Interviewer: The target is the fimbrial outer membrane usher protein from Escherichia, possibly just one domain of it: MLKKNISSVVPTQGALVRANFDTRIGVRALITVTQGGKPVPFGSLVRENSTGITSMVGDDGQVYLSGAPLSGELLVQWGDGANSRCIAHYVLPKQSLQQAVTVISAVCTHPGS

The starting nanobody is: QVQLQESGGGLVQAGGSLRLSCAASGNISSINAMGWYRQAPGKEREFVAGINDVGRALYADSVKGRFTISRDNAKNTVYLQMNSLKPEDTAVYYCAVQLIDERDRGWFTRYWGQGTQVTVSS

This is the structural model for those sequences.
């Protein structure tokens, strides 16, 4: 009839985080991010817009995300000005939910004016 | 607004160690990321190491295995432990902190320190 999702939880005052809410949703993804055919700069700051998950750009434009949604928007920034920012949209295959890490590419474009 | 004070630089022999510190003060509510950059004479400023608010660190290839970044959120302080130093590590080291500015549509605002000199003699 009705399925119950009962799990072991840490006993806390009214806020059994694991039993009541699991707000962490996501997969592990390695996303190669490019702008104009070139990798975004090493050390750039990254924020996934919907979750607030942060990361940093490694070698060859690579961004590792853990706990990411299946699709999202990456705000990539290496400076303060508009020419030092870009936004990359990404979509992960549904199979990513069953994989240790999913590897994809995304194109990063200026946020506009 | 936000002031950054680096310390711990100096002169050291190749193979030696230094520990850099950078304390953030002023009108800070939450620091999302902290990091270290360096600039050698005649070169562009380059990323060395960064650490986010949950402790995930990133290192430039040239320093991996030799440098360790850490942060103390209670003190708003970031550290860089530099081991096995090489003459190529000679530079002015700048600390940076990043805060999300809600008025800037969720982009980071970055604040820089004044820099501390690290000189590695051969």
């Amino acid at each position: 009839m009705l399925k119950k999702n009962i799990s072991s939880v840490v006993p806390t005052q009214g806020a059994l985080v694991r039993a009541n809410f699991d707000t962490r949703i996501g997969v592990r993804a390695l996303i190669t991010v490019t702008q104009g055919g070139k990798p975004v700069p090493f050390g750039s700051l990254v924020r996934e817009n919907s979750t607030g998950i942060t990361s940093m750009v490694g070698d060859d434009g690579q961004v590792y995300l853990s706990g990411a949604p299946l699709s999202g928007e990456l705000l990539v920034q290496w400076g303060d000005g508009a020419n030092s920012r870009c936004i990359a949209h990404y979509v992960l295959p549904k199979q990513s939910l069953q994989q240790a890490v999913t590897v994809i590419s995304a194109v990063c474009t200026h946020p506009g004016s | 607004q936000v002031q950054l004070q680096e310390s711990g630089g100096g002169l050291v022999q190749a193979g030696g160690s230094l520990r850099l510190s950078c304390a953030a003060s002023g009108n800070i509510s939450s620091i999302n990321a902290m990091g270290w950059y360096r600039q050698a004479p005649g070169k562009e400023r380059e990323f060395v190491a960064g650490i986010n608010d949950v402790g995930r660190a990133l290192y430039a290839d040239s320093v991996k295995g030799r440098f360790t970044i850490s942060r103390d959120n209670a003190k708003n302080t970031v550290y860089l432990q530099m081991n096995s130093l090489k003459p190529e590590d000679t530079a002015v080291y700048y600390c940076a902190v990043q805060l999300i500015d809600e008025r800037d549509r969720g982009w980071f605002t970055r604040y820089w320190g004044q820099g501390t000199q690290v000189t590695v003699s051969s």

Designer: Every structure here, and every verdict on whether binding improves, weakens or holds, is computed rather than measured.

Interviewer: Numbering each chain sequentially, the first round is L58W in CDR2. What happens?

Designer: It ranks about the same, so the starting design remains the parent sequence. Leucine lies against the target's Met56 and Gly58. Tryptophan trades Gly58 for Ser55 and adds a hydrogen bond to the Met56 backbone, apparently an even exchange.

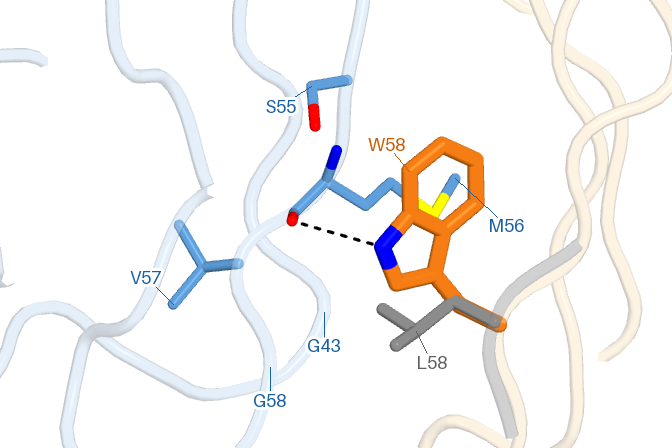
L58W beside target Ser55, Met56 and Gly58, with the old side chain gray, the new one orange and target residues blue. Only one of the repeated predictions is pictured each time, with dashes for its possible hydrogen bonds; some don't hold up in repeat predictions, and the text doesn't count them.

Interviewer: What about F108D in CDR3?

Designer: That ranks worse and is dropped. Phenylalanine rests against the target's Leu45, Arg47 and Gln77, and its backbone hydrogen-bonds to Gln77. With aspartate there is no reliable model of the complex, but burying a charge beside Leu45 is plausibly costly.

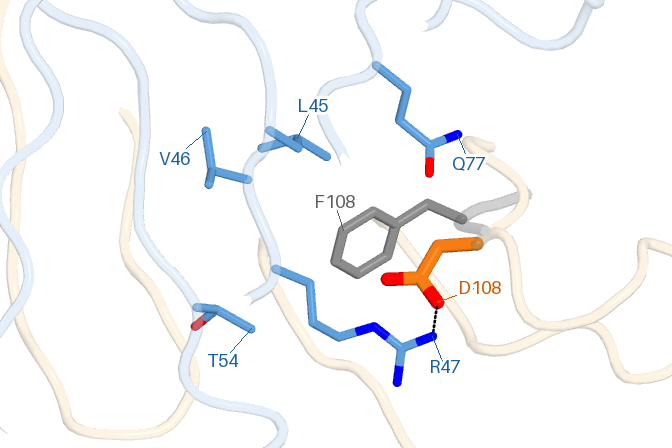
F108D with target Leu45, Arg47 and Gln77.

Interviewer: And Q98Y together with L99I, both in CDR3?

Designer: The pair ranks better and enters the parent sequence. Binder position 98 touches the target's Leu45 before and after, while position 99 has no consistent contact either way. An aromatic ring may cover leucine better than a polar amide does, but neither replacement can be credited alone.

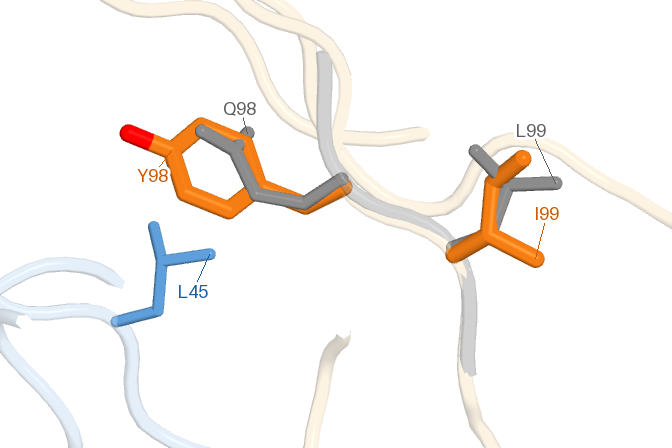
Q98Y and L99I with target Leu45.

Interviewer: How does R56Y in CDR2 fare?

Designer: The ranking holds level, and arginine stays. Arginine lies against the target's Tyr64, whereas tyrosine meets Ser55 and Met56 instead. The binder's Asn52 also gains a hydrogen bond to target Thr54, but the rearrangement brings no net benefit.

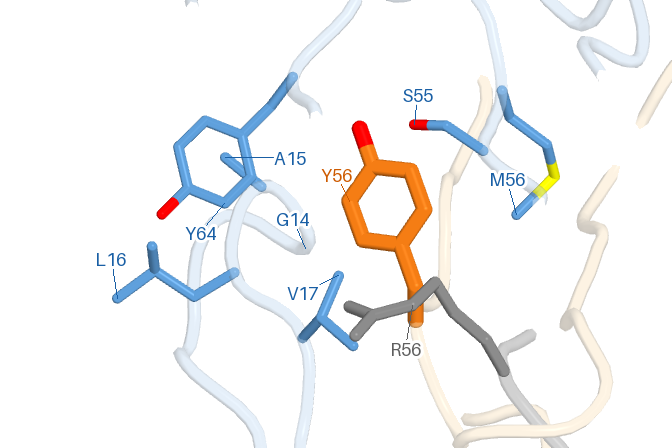
R56Y with target Ser55, Met56 and Tyr64.

Interviewer: What does W107M do in CDR3?

Designer: The design ranks worse, so tryptophan is kept. Its broad ring spans the target's Leu75, Val76, Gln77, Arg85, Ile87 and Pro111. Methionine loses Val76, Ile87 and Pro111, suggesting that a slender chain, though hydrophobic, cannot cover this patch.

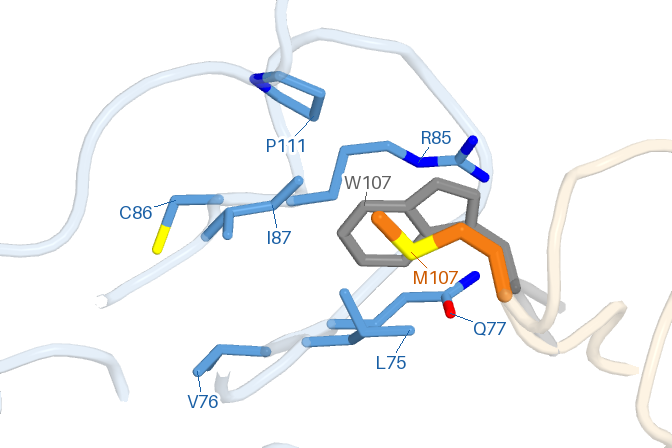
W107M with target Leu75, Val76, Gln77, Arg85, Ile87 and Pro111.

Interviewer: Next is V54D in CDR2.

Designer: This ranks better and is carried forward. Valine only grazes the target's Arg24, and aspartate has no stable contact in this model. Elsewhere, the binder's Asn52 and Phe108 settle against target Thr54, with Asn52 gaining a hydrogen bond. The benefit may be indirect, or reflect a negative charge near Arg24.

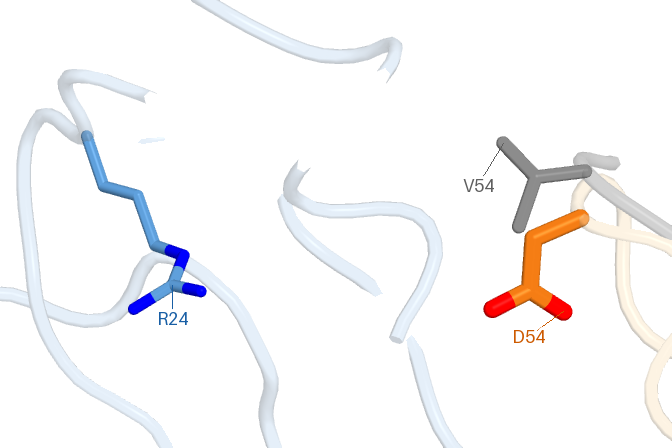
V54D with target Arg24.

Interviewer: What if L58W is combined with F108N?

Designer: The ranking is essentially unchanged, and neither is adopted. Tryptophan gives up the target's Phe42 and Gly58 for Ser55 and the Met56 backbone bond. Asparagine keeps Leu45 and the backbone bond to Gln77 but loses Arg47 and Thr54.

The binder's Asn32 and Arg56 pick up target Thr54 as Asn52 loosens from it, Arg56 leaves target Tyr64, and binder Arg110 bonds to the target's Trp78 backbone. These shifts may cancel out.

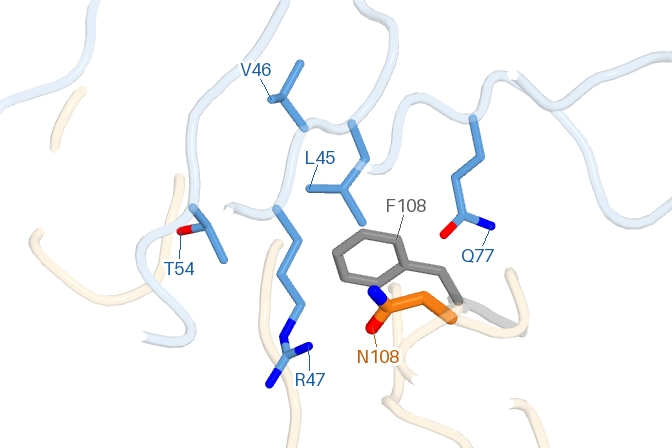
F108N with target Leu45, Arg47, Thr54 and Gln77.

Interviewer: And F108W on its own?

Designer: Again it ranks about the same, so phenylalanine remains. Tryptophan retains the target's Leu45, Arg47 and Gln77 and swaps Thr54 for Val46, while the binder's Ile100 loses target Arg47. The larger ring seems to fit without adding anything overall.

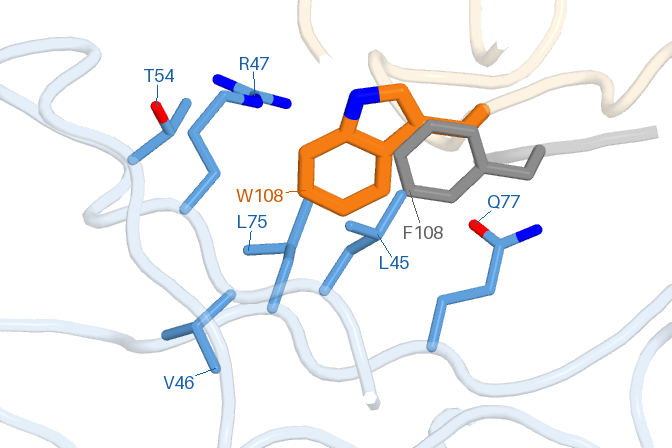
F108W with target Leu45, Val46, Arg47, Thr54 and Gln77.

Interviewer: How about F108Y?

Designer: Tyrosine ranks worse and is set aside. It holds the target's Leu45 and Gln77 but loses Arg47 and Thr54. The binder's Asn52 loosens from Thr54, and its Arg56 leaves target Tyr64 for the Thr54 backbone. The hydroxyl may fit poorly, though similar losses accompany F108N with L58W at no cost, so contacts alone don't explain this.

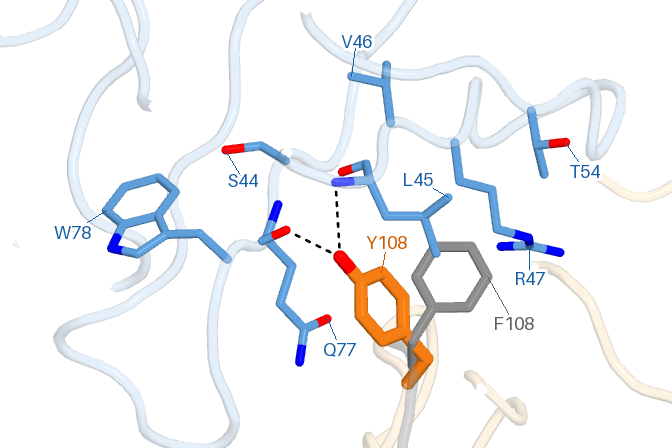
F108Y with target Leu45, Arg47, Thr54 and Gln77.

Interviewer: Where does Y98R land?

Designer: It ranks worse than the parent sequence, which keeps tyrosine. Arginine still touches the target's Leu45 and adds a hydrogen bond to the Gln77 backbone, while the binder's Phe108 loses target Thr54. The new bond probably cannot repay putting a charge against a hydrophobic residue.

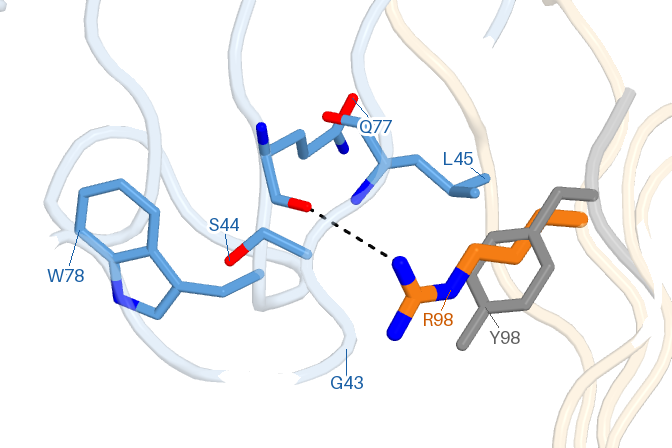
Y98R with target Leu45 and Gln77.

Interviewer: What comes of A33I in CDR1?

Designer: A better ranking, and isoleucine joins the parent sequence. Alanine reaches only the target's Leu45, while isoleucine extends to Thr54 and Met56 too. The binder's Asn52 sits less snugly against Thr54, but filling this largely nonpolar space appears to matter more.

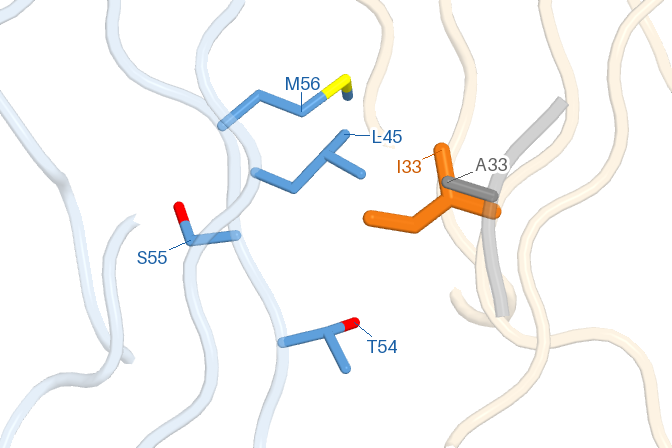
A33I with target Leu45, Thr54 and Met56.

Interviewer: Back in CDR2, what about L58K?

Designer: It ranks far worse and is discarded. Leucine here nestles against the target's Phe42 and Met56. Lysine touches Met56 and Gly58 but loses Phe42, and its charge is likely unwelcome on this greasy surface.

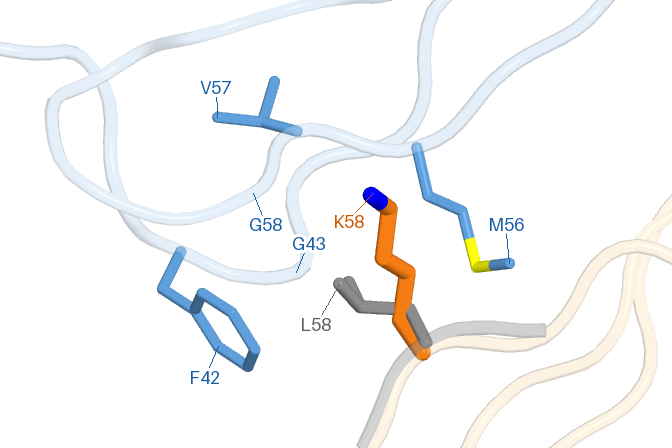
L58K with target Phe42, Met56 and Gly58.

Interviewer: And I51P with R56A, both in CDR2?

Designer: Together they rank far worse, so neither is kept. Binder position 51 only brushes the target's Met56 either way, while alanine loses arginine's contact with target Tyr64. The binder's Phe47 gains Met56, but Ile33 loses it, and binder Phe108 lies less closely against target Gln77. Proline may distort the backbone, though the two effects cannot be separated.

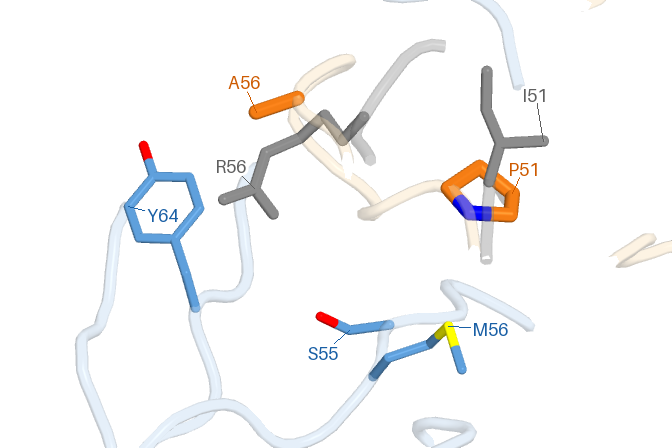
I51P and R56A with target Ser55, Met56 and Tyr64.

Interviewer: How does N32L do in CDR1?

Designer: It makes no real difference to the ranking, and asparagine stays. Leucine turns a glancing contact with the target's Thr54 into a firmer one, evidently too little to matter.

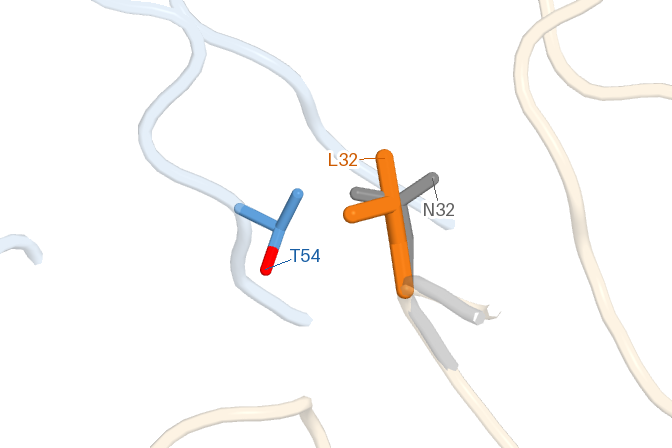
N32L with target Thr54.

Interviewer: What is the result of L58N?

Designer: The design ranks worse, so leucine remains. Asparagine keeps the target's Met56 but loses Phe42. The binder's Asn52 moves against target Thr54 and its Arg56 bonds to target Ser55, yet these gains seemingly cannot offset a small polar group on a hydrophobic patch.

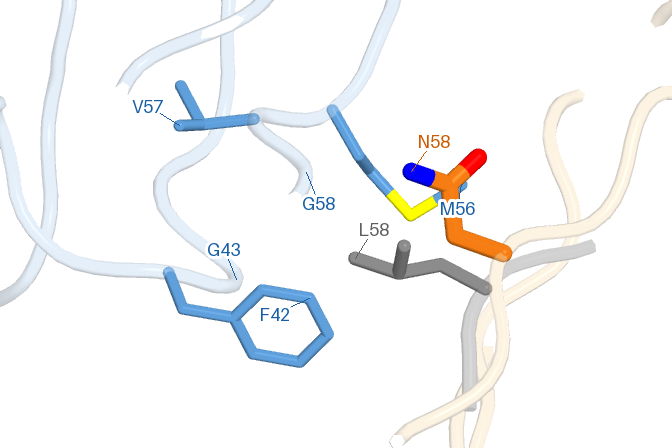
L58N with target Phe42 and Met56.

Interviewer: And R56I?

Designer: That ranks level with the parent sequence and is not retained. Isoleucine gives up the target's Tyr64 and only skims Met56, which suggests that arginine's contact contributes little.

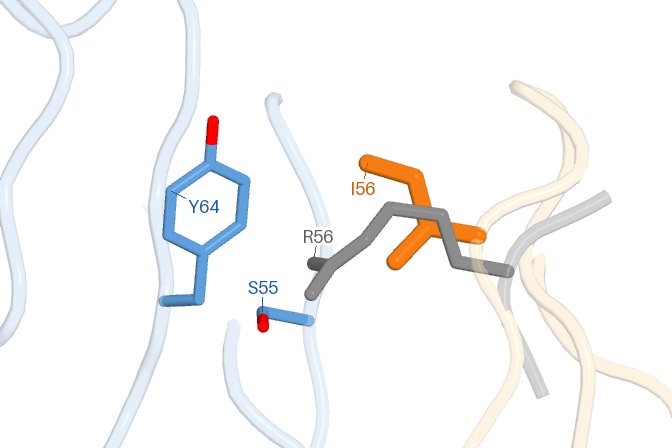
R56I with target Ser55 and Tyr64.

Interviewer: What about R56Y again, on the present parent sequence?

Designer: This time it ranks better and is adopted. Tyrosine now keeps the target's Tyr64 and adds Met56, whereas earlier it lost Tyr64. The intervening V54D and A33I may position the loop so that the ring reaches both.

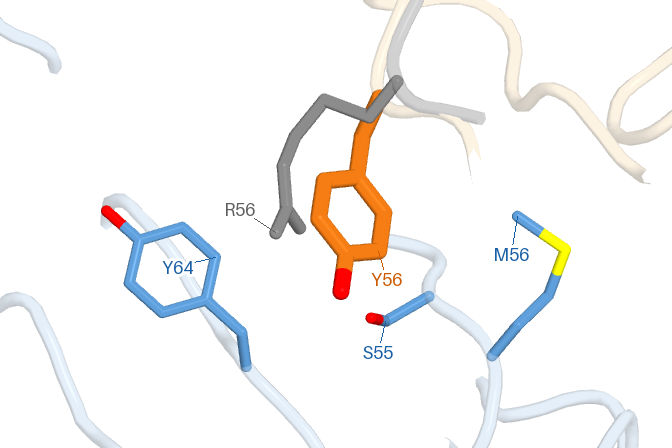
R56Y with target Ser55, Met56 and Tyr64.

Interviewer: How does L58Y turn out?

Designer: It ranks far worse and is left out. Tyrosine keeps the target's Met56 and hydrogen-bonds to Ser55, but loses Phe42 and Gly58, and the nanobody shifts on the target. The binder's Phe47 gains Met56, while its Tyr56 loses Met56 and Tyr64, and its Asn52 loses a bond to target Thr54. Since tryptophan is tolerated in earlier parent sequences, bulk alone may not be the cause.

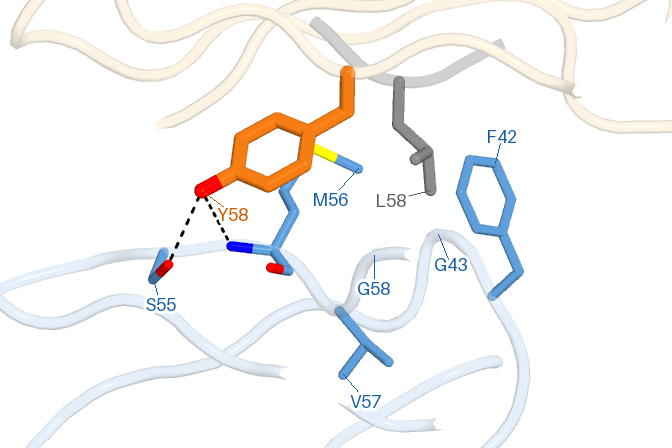
L58Y with target Phe42, Ser55, Met56 and Gly58.

Interviewer: And L58R paired with G106D in CDR3?

Designer: The combination ranks far worse, leaving the parent sequence unchanged. Arginine keeps the target's Met56 and Gly58 and bonds to the Gln62 backbone, but loses Phe42. Glycine only brushes target Arg47 and Leu75, whereas aspartate presses against Arg47, and the binder's Phe108 loses target Val46. The drop resembles that with L58K, but G106D may contribute too.

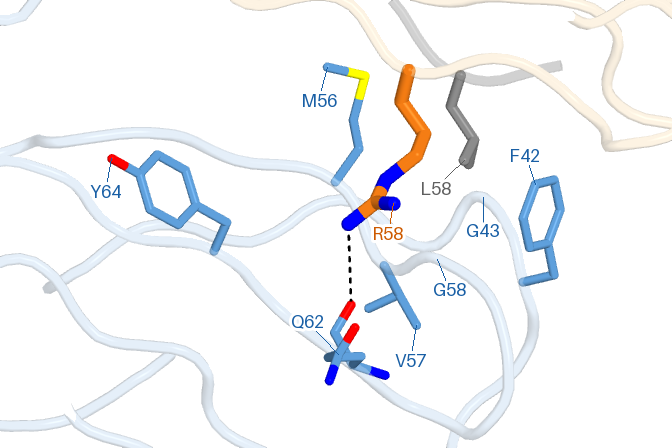
L58R with target Phe42, Met56, Gly58 and Gln62.

Interviewer: Which design comes out best overall?

Designer: The one carrying A33I, V54D, R56Y, Q98Y and L99I. It ranks far better than the start, with a confidently predicted interface. Its sequence is: QVQLQESGGGLVQAGGSLRLSCAASGNISSINIMGWYRQAPGKEREFVAGINDDGYALYADSVKGRFTISRDNAKNTVYLQMNSLKPEDTAVYYCAVYIIDERDRGWFTRYWGQGTQVTVSS

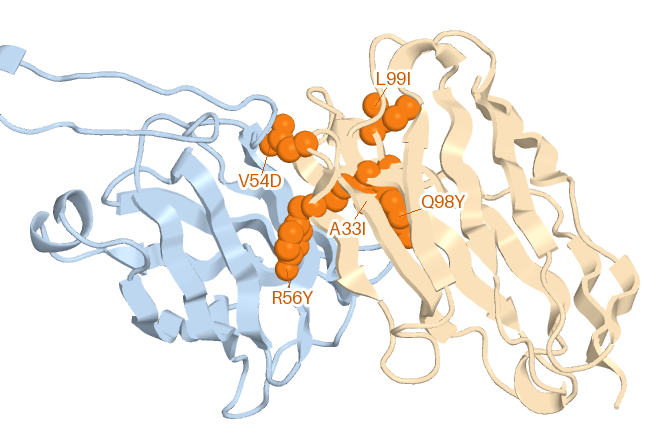
The whole final complex, with the target pale blue, the binder pale orange and side chains that differ from the start as orange spheres.

Interviewer: So what does this target want from a binder?

Designer: The predictions favor hydrophobic coverage of its strands. In CDR3, that means a broad Trp107 over the target patch around Leu75 and Ile87, and phenylalanine or tryptophan at binder position 108 against target Leu45, Arg47 and Gln77, with a backbone bond to Gln77. Binder Ile33 and Tyr98 also cover target Leu45.

In CDR2, they favor Leu58 against target Phe42 and Met56, and Tyr56 where it reaches both target Met56 and Tyr64. Framework Phe47 also meets target Phe42.

Polar contacts complete the modelled interface. Binder Asn52 hydrogen-bonds to target Thr54, and in the final model the binder's Asp54, Asp104 and Arg110 form salt bridges with target Arg24, Arg85 and Asp80, respectively. Of these binder positions, only 54 is varied.

The predictions disfavor lysine, asparagine, tyrosine and probably arginine at binder position 58, arginine at 98, methionine at 107, aspartate or tyrosine at 108, and I51P combined with R56A. An extra hydrogen bond generally does not make up for lost hydrophobic fit.